Side-chain requirements of a minibinder designed against a viral dUTP diphosphatase

The target was a dUTP diphosphatase from a viral metagenome, or possibly one domain of it: MATTSFPTFVMFLDSKDTELKEWYKERIQQHNASIRTDPYPNSGFDLATPNYITVPSTVSSTKLITLVKGKMLRSESNVCMGYYMYPRSSISKIPLILSNHVGIIDSGYRGSLTGMFRNLESFEYTIKKYDRLLQVCTGTLEPFLVEMVDSEEELGETSRGSGGFGSTGK

The starting design was a minibinder of 66 residues: GLLRFLVFYDKAGNRVTRSYVRPDDTPEDQAEVAEHVLARLRREAGSDDPDAFTAVVEELDPADPN

Here is the predicted structure of the unmutated complex.
Amino acid sequence: MATTSFPTFVMFLDSKDTELKEWYKERIQQHNASIRTDPYPNSGFDLATPNYITVPSTVSSTKLITLVKGKMLRSESNVCMGYYMYPRSSISKIPLILSNHVGIIDSGYRGSLTGMFRNLESFEYTIKKYDRLLQVCTGTLEPFLVEMVDSEEELGETSRGSGGFGSTGK
Amino acid sequence: GLLRFLVFYDKAGNRVTRSYVRPDDTPEDQAEVAEHVLARLRREAGSDDPDAFTAVVEELDPADPN
């Protein structure tokens, strides 16, 4: 069925934290299983906070560097697409906002996905390890699969000739 | 109304900072945050003394700077 082809978010976790890596592997398995079976699947894939981050009560923003790098591949091809990083609804329970409201991730961006948070209160707030404040979505909110690769170099490659684009004939 | 905080004090009893505690944070969550903030405060002060700072859970008026 032509409608069963999904975009794929290919991610690399730039961390030696094996517990976090296994956490993502389990989340990916759950996410992908849901995408394949649910007629109304979720539109986002959650990103974990990799370590404790204190957000001071200042006008300046604090970075939540997720250590996740990735690319969003169009279905049935290896063509990279731009995509979004959104806050999750759980952010409403804490005194933080995402400073740019939505992260627009260009198709060629390979740096760490990073949220810029501002604290709306006069007291500090500490984001806990594994808090899920951010999620990745396609530009159309269509469902997508997630794949984790073992090296950053694997993000730079594109396939060619098999329905994708060239690792050799760019 | 009052909100729950982890409030951090130096040895002289001065409040150094406070960190909001969500209503659904568990005691384990609070302990982990406290440990993280205490370690940060010791690093910023250049102190190896594990007792340089303390953390106490308090209910405070968020508008009150003290």

The site comprised two stretches of the target, Y52 to T54 and S122 to D131. In the starting model, the binder's second strand lay alongside the latter, with binder R18 and Y20 forming backbone hydrogen bonds to target E124. Binder F5, R18 and Y20 gathered around target F123, while the binder's helix covered target Y52, T54, T126 and K128. Salt bridges joined binder R40 to target E124 and binder D25 to target K128.

All structures and binding effects were predicted from computed models, and none was measured. Each design was made by editing the best binder so far, called the template.

1. In our computational screen, S19N with E32A was predicted to strengthen binding. On the binder's second strand, S19 had only grazed the target, whereas the longer N19 hydrogen-bonded to target E124 and T126 and rested against target Y125. On the helix, A32 gave up the glutamate's hydrogen bond to target Y52 but still touched that residue. An amide can both donate and accept hydrogen bonds, making N19 a plausible source of the gain, although neither edit was tested alone. Both entered the template.

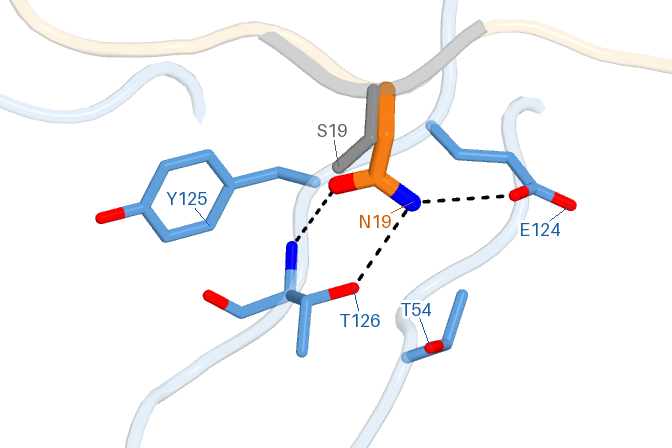
Binder edit S19N, with the old side chain in gray, the new one in orange, and target T54, E124, Y125 and T126 in blue. In every panel, a dashed line is a polar contact in that particular model; the text counts only contacts that most of the models share.

2. According to the prediction, R40F made the binder worse at holding the target. The helix arginine had formed a salt bridge with target E124, and phenylalanine found no lasting partner. New packing between binder L3 and target F123 evidently did not make up for the missing charge pair, and the template was kept.

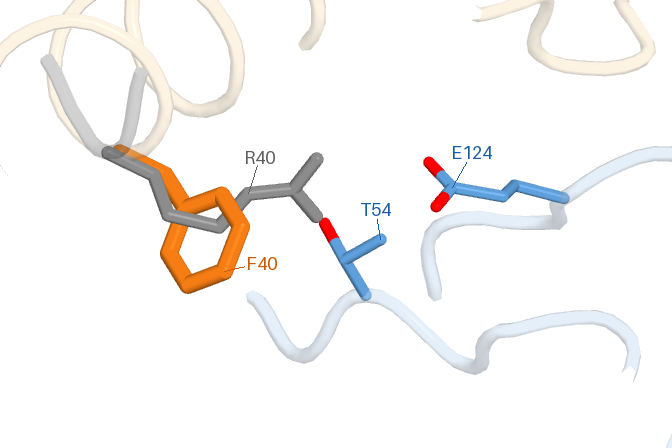
Binder edit R40F beside target T54 and E124.

3. Next to the template, the variant with F5W and D25I was predicted to bind far worse. F5, on the binder's first strand, had lain against target F123, and loop residue D25 had paired with target K128. The variant could not be placed reliably on the target, so its contacts were unknown. Crowding by the larger ring, loss of the salt bridge or both may have been responsible. Neither edit was retained.

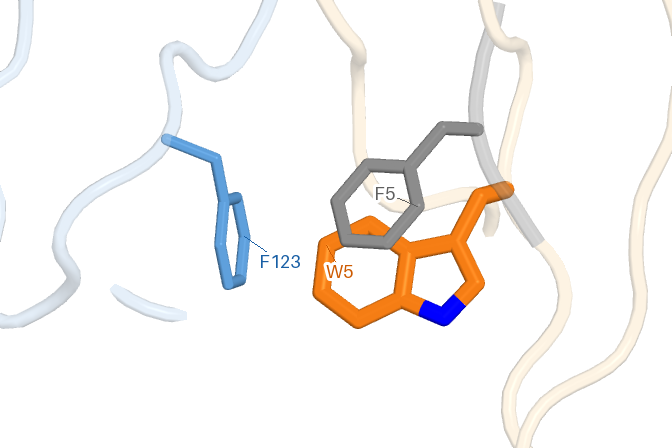
Binder edit F5W beside target F123.

4. In the screen, D25Y, Q30I and E58R together were predicted to leave binding about unchanged. Binder Y25 replaced the salt bridge to target K128 with packing against target K128 and D131 and a hydrogen bond to the latter. Binder positions 30, in the helix, and 58, in the third strand, stayed off the interface. Binder D24 and D29 gained salt bridges to target K93 and K128, respectively, but the backbone pairing with target E124 was lost. Gains and losses appeared to cancel, and the template stood.

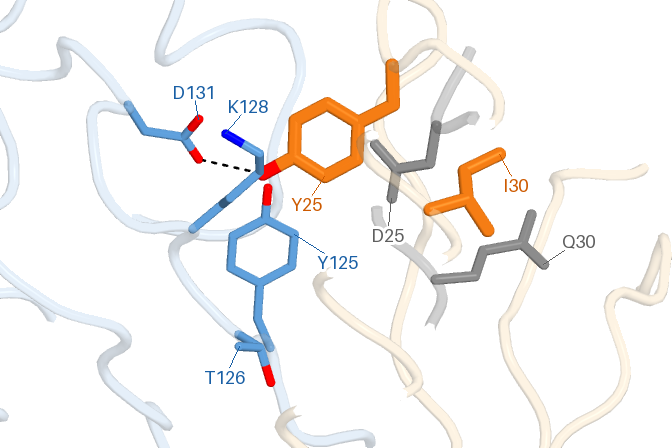
Binder edits D25Y and Q30I, with target Y125, T126, K128 and D131.

5. According to the prediction, F5L, R18Q and R40K made the binder much worse at holding the target. Binder L5 and Q18 still met target F123, and Q18 preserved the strand pairing. K40, though still positive, settled against target T54 instead of bridging to target E124. Lysine may lack the reach and geometry of arginine here, but the smaller side chains around target F123 could also have contributed. The edits were discarded.

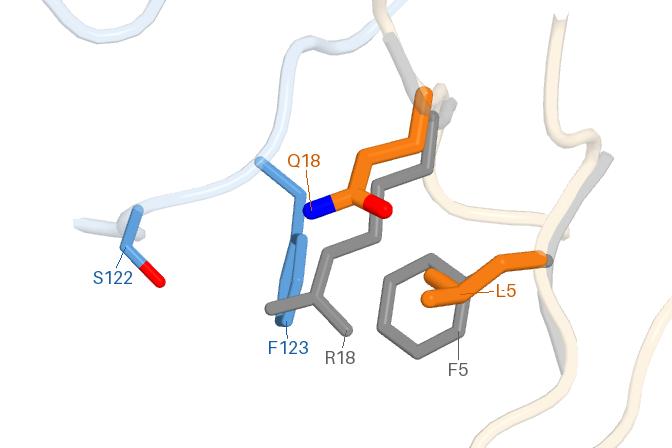
Binder edits R18Q and F5L beside target S122 and F123.

6. Compared with the template, the variant with L3R, T17H and R40I was expected to bind far more weakly. On the binder's strands, L3 had only brushed target F123, while T17 had hydrogen-bonded to target E124, the partner of binder R40. No dependable model of the new complex emerged. Disturbing both partners of that carboxylate at once was a plausible cause, and the template was unchanged.

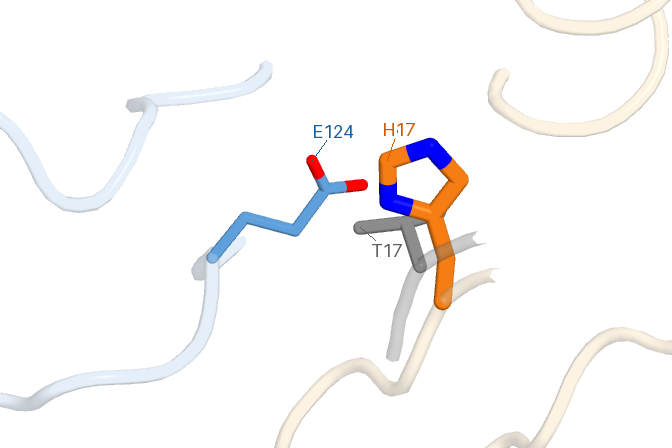
Binder edit T17H beside target E124.

7. In our screen, N19D, R22Q and P62V were predicted to weaken binding. Binder D19 kept its hydrogen bonding to target T126 but lost that to target E124, and now placed a negative charge beside it. In the binder's loops, Q22 exchanged contact with target K93 for target I94 and hydrogen-bonded to target Y125, while position 62 remained peripheral. Repulsion between the carboxylates was a likely explanation, though it was not isolated. None of the edits was kept.

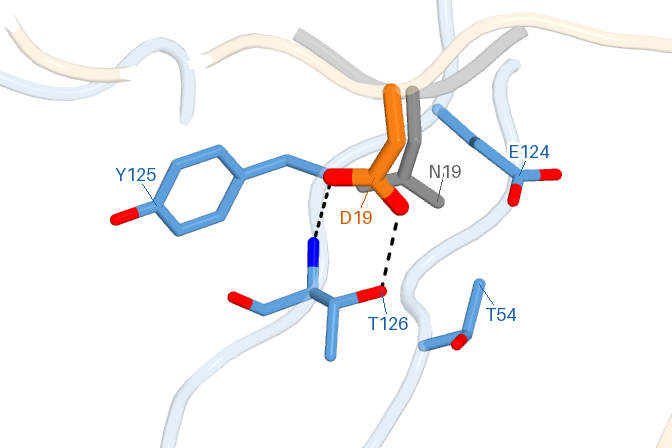
Binder edit N19D among target T54, E124, Y125 and T126.

8. By the prediction, D29E, V33L and R40Q left the binder far less able to hold the target. Along the helix, E29 still touched target K128, L33 no longer did, and Q40 made no stable contact. Target E124 lost its salt bridge, along with packing from binder T17 and hydrogen bonds from binder R18 and N19. This suggested a general loosening around the glutamate, and the design was set aside.

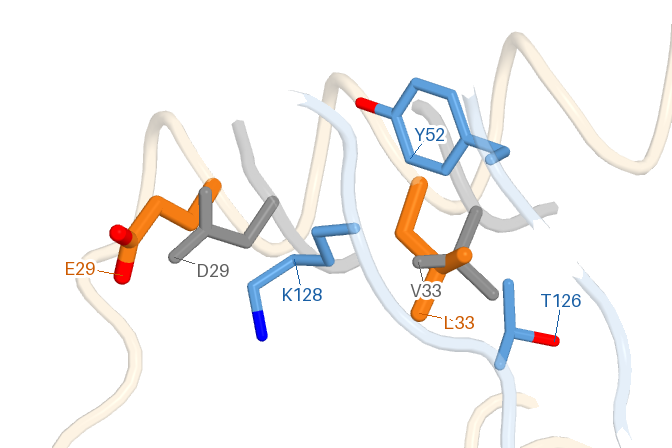
Binder edits V33L and D29E, with target Y52, T126 and K128.

9. Next to the template, the A63R variant was predicted to bind about equally well. Neither alanine nor arginine engaged the target from this loop near the binder's C terminus, so the added charge apparently had nothing to act on. The edit was not carried forward.

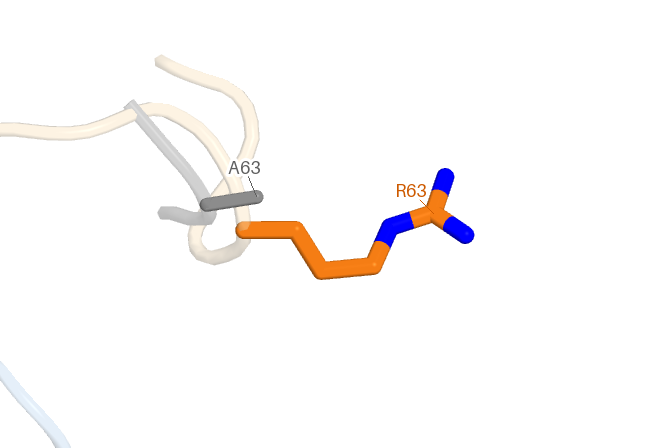
Binder edit A63R, with no target residue near enough to be drawn.

10. In the computational screen, Y9L, D25Y and A31P were predicted to strengthen binding. Binder positions 9, in the first strand, and 31, in the helix, had no persistent target contact before or after. Y25 traded the salt bridge for packing against target K128, whose long aliphatic stem suits an aromatic ring. Nearby, binder R22 gained a hydrogen bond to the backbone of target T126, and binder D24 a backbone hydrogen bond with target K128, although binder N19 and V33 lost some contact. The loop seemed to have settled more favorably, but D25Y had brought no net gain with other edits in design 4 and could not be credited alone. All three edits entered the template.

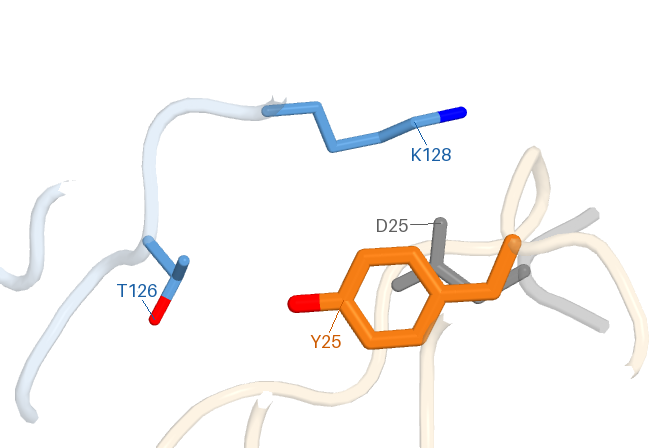
Binder edit D25Y beside target T126 and K128, with the old binder laid onto the new pose.

11. According to the prediction, F5A, R18Y and E28K made the binder far worse at holding the target. Binder F5 and R18 had both lain against target F123, with R18 also hydrogen-bonding to target S122, while helix residue E28 had scarcely reached target Y52. The variant had no reliable placement, so disrupted packing around target F123 was only a possible cause. The template was retained.

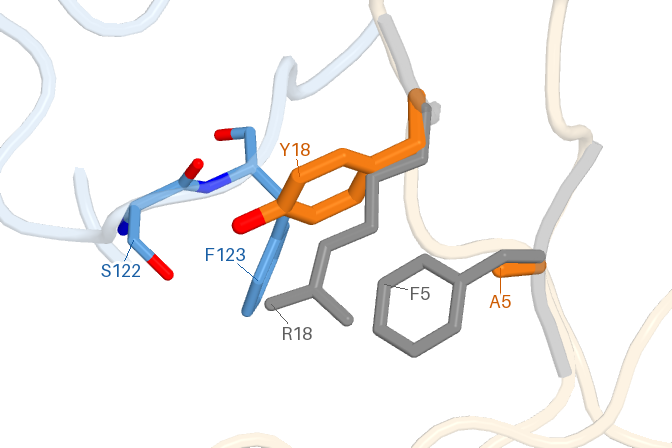
Binder edits R18Y and F5A beside target S122 and F123, with the variant laid onto the earlier design's pose.

12. Relative to the template, the R22D variant was predicted to bind far worse. The arginine had stretched along target Y125 and K128, hydrogen-bonded to the backbone of target T126 and formed a salt bridge with target D131. Aspartate managed only a hydrogen bond to target Y125, and binder D24 lost its backbone bond with target K128. This single edit suggested that arginine's length and charge outweighed any repulsion from the nearby lysine. It was rejected.

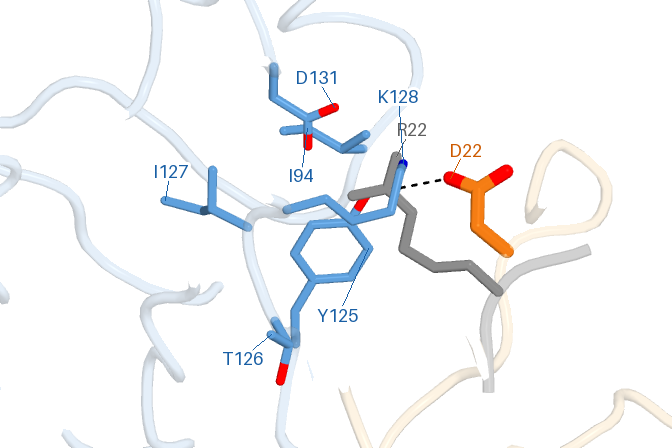
Binder edit R22D among target I94, Y125, T126, I127, K128 and D131.

13. In our screen, R18K with V37A was predicted to leave binding essentially unchanged. Binder K18 lost the hydrogen bond to target S122 but maintained the strand pairing and the packing against target F123, so another long, basic side chain seemed adequate. On the helix, A37 gave up only glancing contact with target T54 and E124. The template stayed as it was.

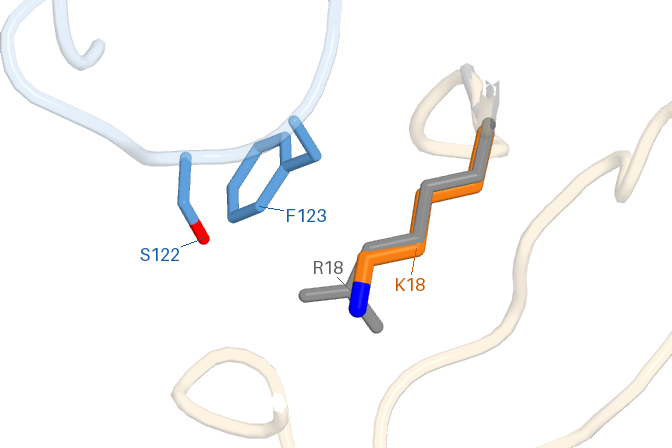
Binder edit R18K beside target S122 and F123.

14. As modelled, R18Y and D24Y made the binder much worse at holding the target. Binder R18 had lain against target F123, and loop residue D24 had made a backbone hydrogen bond with target K128. Bulky rings may have fitted poorly at either position, but without a trustworthy structure their effects could not be traced. Both edits were dropped.

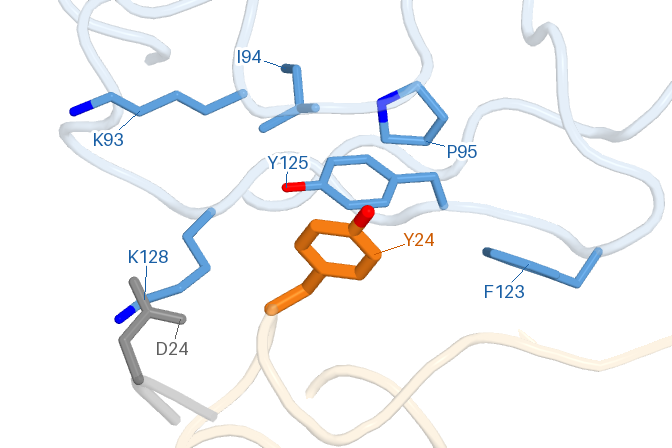
Binder edit D24Y with target K93, I94, P95, F123, Y125 and K128, the variant being laid onto the earlier design's pose.

15. Next to the template, the variant with R22E, R40F and P62K was expected to bind far worse. The edits removed the arginines that had bridged to target D131 and E124, and a proline that had come to rest on target F123. The new complex could not be modelled with confidence, but the outcome agreed with the single arginine replacements in designs 2 and 12. The template was kept.

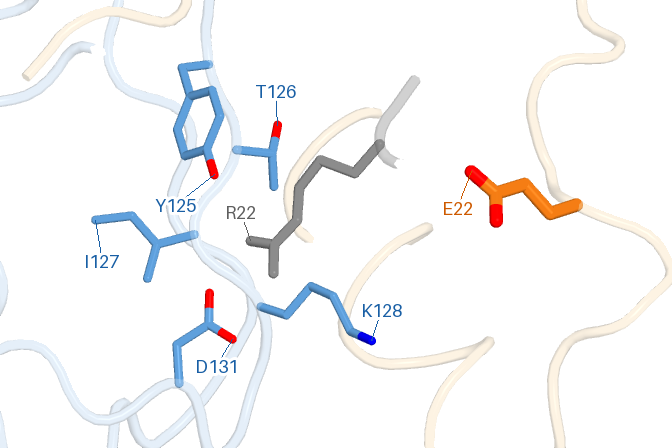
Binder edit R22E with target Y125, T126, I127, K128 and D131, the variant being laid onto the earlier design's pose.

16. In our computational screen, L38A was predicted to strengthen binding. This helix position made no sustained target contact with either side chain, although binder R22 gained a hydrogen bond to target Y125. The contacts did not directly explain the result, and an adjustment within the binder's own packing remained a conjecture. The edit joined the template.

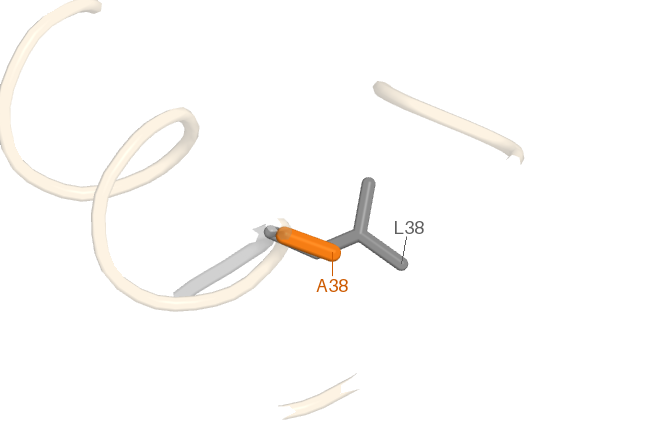
Binder edit L38A, with no target residue close enough to be shown.

17. According to the prediction, R22M with Y25D made the binder far worse at holding the target. Binder M22 lay against target I94 and Y125 but could not reproduce arginine's hydrogen bonds or its salt bridge to target D131. Binder D25 recovered its original bridge to target K128, while binder D24 lost its hold on that lysine. A long hydrophobic chain thus seemed insufficient at position 22, though the reversion may have shared the cost. Neither edit was adopted.

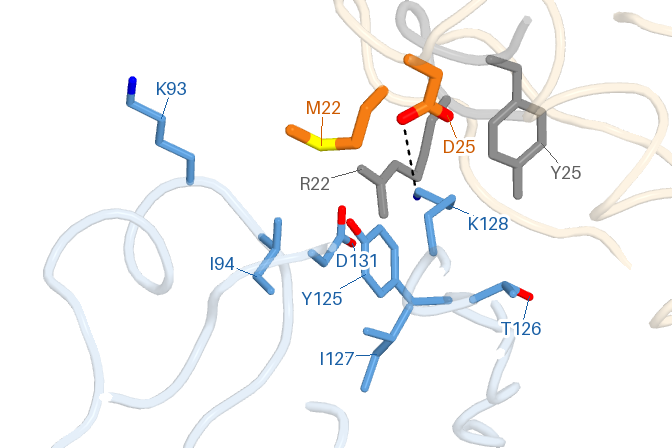
Binder edits R22M and Y25D among target K93, I94, Y125, T126, I127, K128 and D131.

18. Beside the template, the variant with R18Q and V37A was predicted to bind worse. Binder Q18 kept the backbone bond to target E124 but no longer rested on target F123, and A37 again lost only marginal contacts. Because V37A had been tolerated alongside R18K, glutamine was the likelier cause, although that comparison involved an earlier template. The edits were not retained.

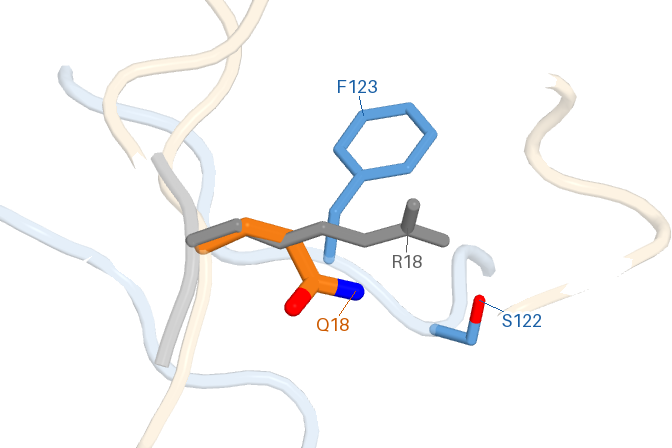
Binder edit R18Q beside target S122 and F123.

The best binder overall was design 16, which carried Y9L, S19N, D25Y, A31P, E32A and L38A. It was predicted to bind far better than the starting design, and its interface was modelled with confidence.

Its sequence was: GLLRFLVFLDKAGNRVTRNYVRPDYTPEDQPAVAEHVAARLRREAGSDDPDAFTAVVEELDPADPN

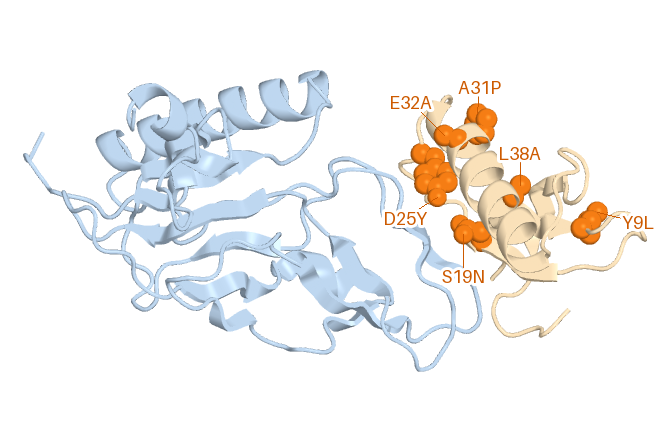
The final complex, with the target in pale blue, the binder in pale orange and the side chains that differ from the start as orange spheres.

Taken together, the predictions favored a binder that paired its second strand with the backbone of target E124 and surrounded that glutamate with hydrogen-bond donors, namely T17, N19 and R40. They also favored arginine at binder position 22, long and positive enough to span target Y125, T126 and D131. The two arginines had the firmest support, since replacing either alone weakened predicted binding and every combination lacking one also lost ground.

Around target F123, the favored arrangement was binder F5, Y20 and a long basic residue at position 18. Target K128 was met by binder D24, Y25 and D29, and target Y52 by binder D29, A32, V33 and H36. These preferences rested on combined edits or on contacts alone. Away from the interface, alanine was preferred to leucine at binder position 38. The predictions argued against replacing binder R22 or R40 and, less certainly, against resizing F5, placing tyrosine or glutamine at position 18, or setting an acid at position 19 beside target E124.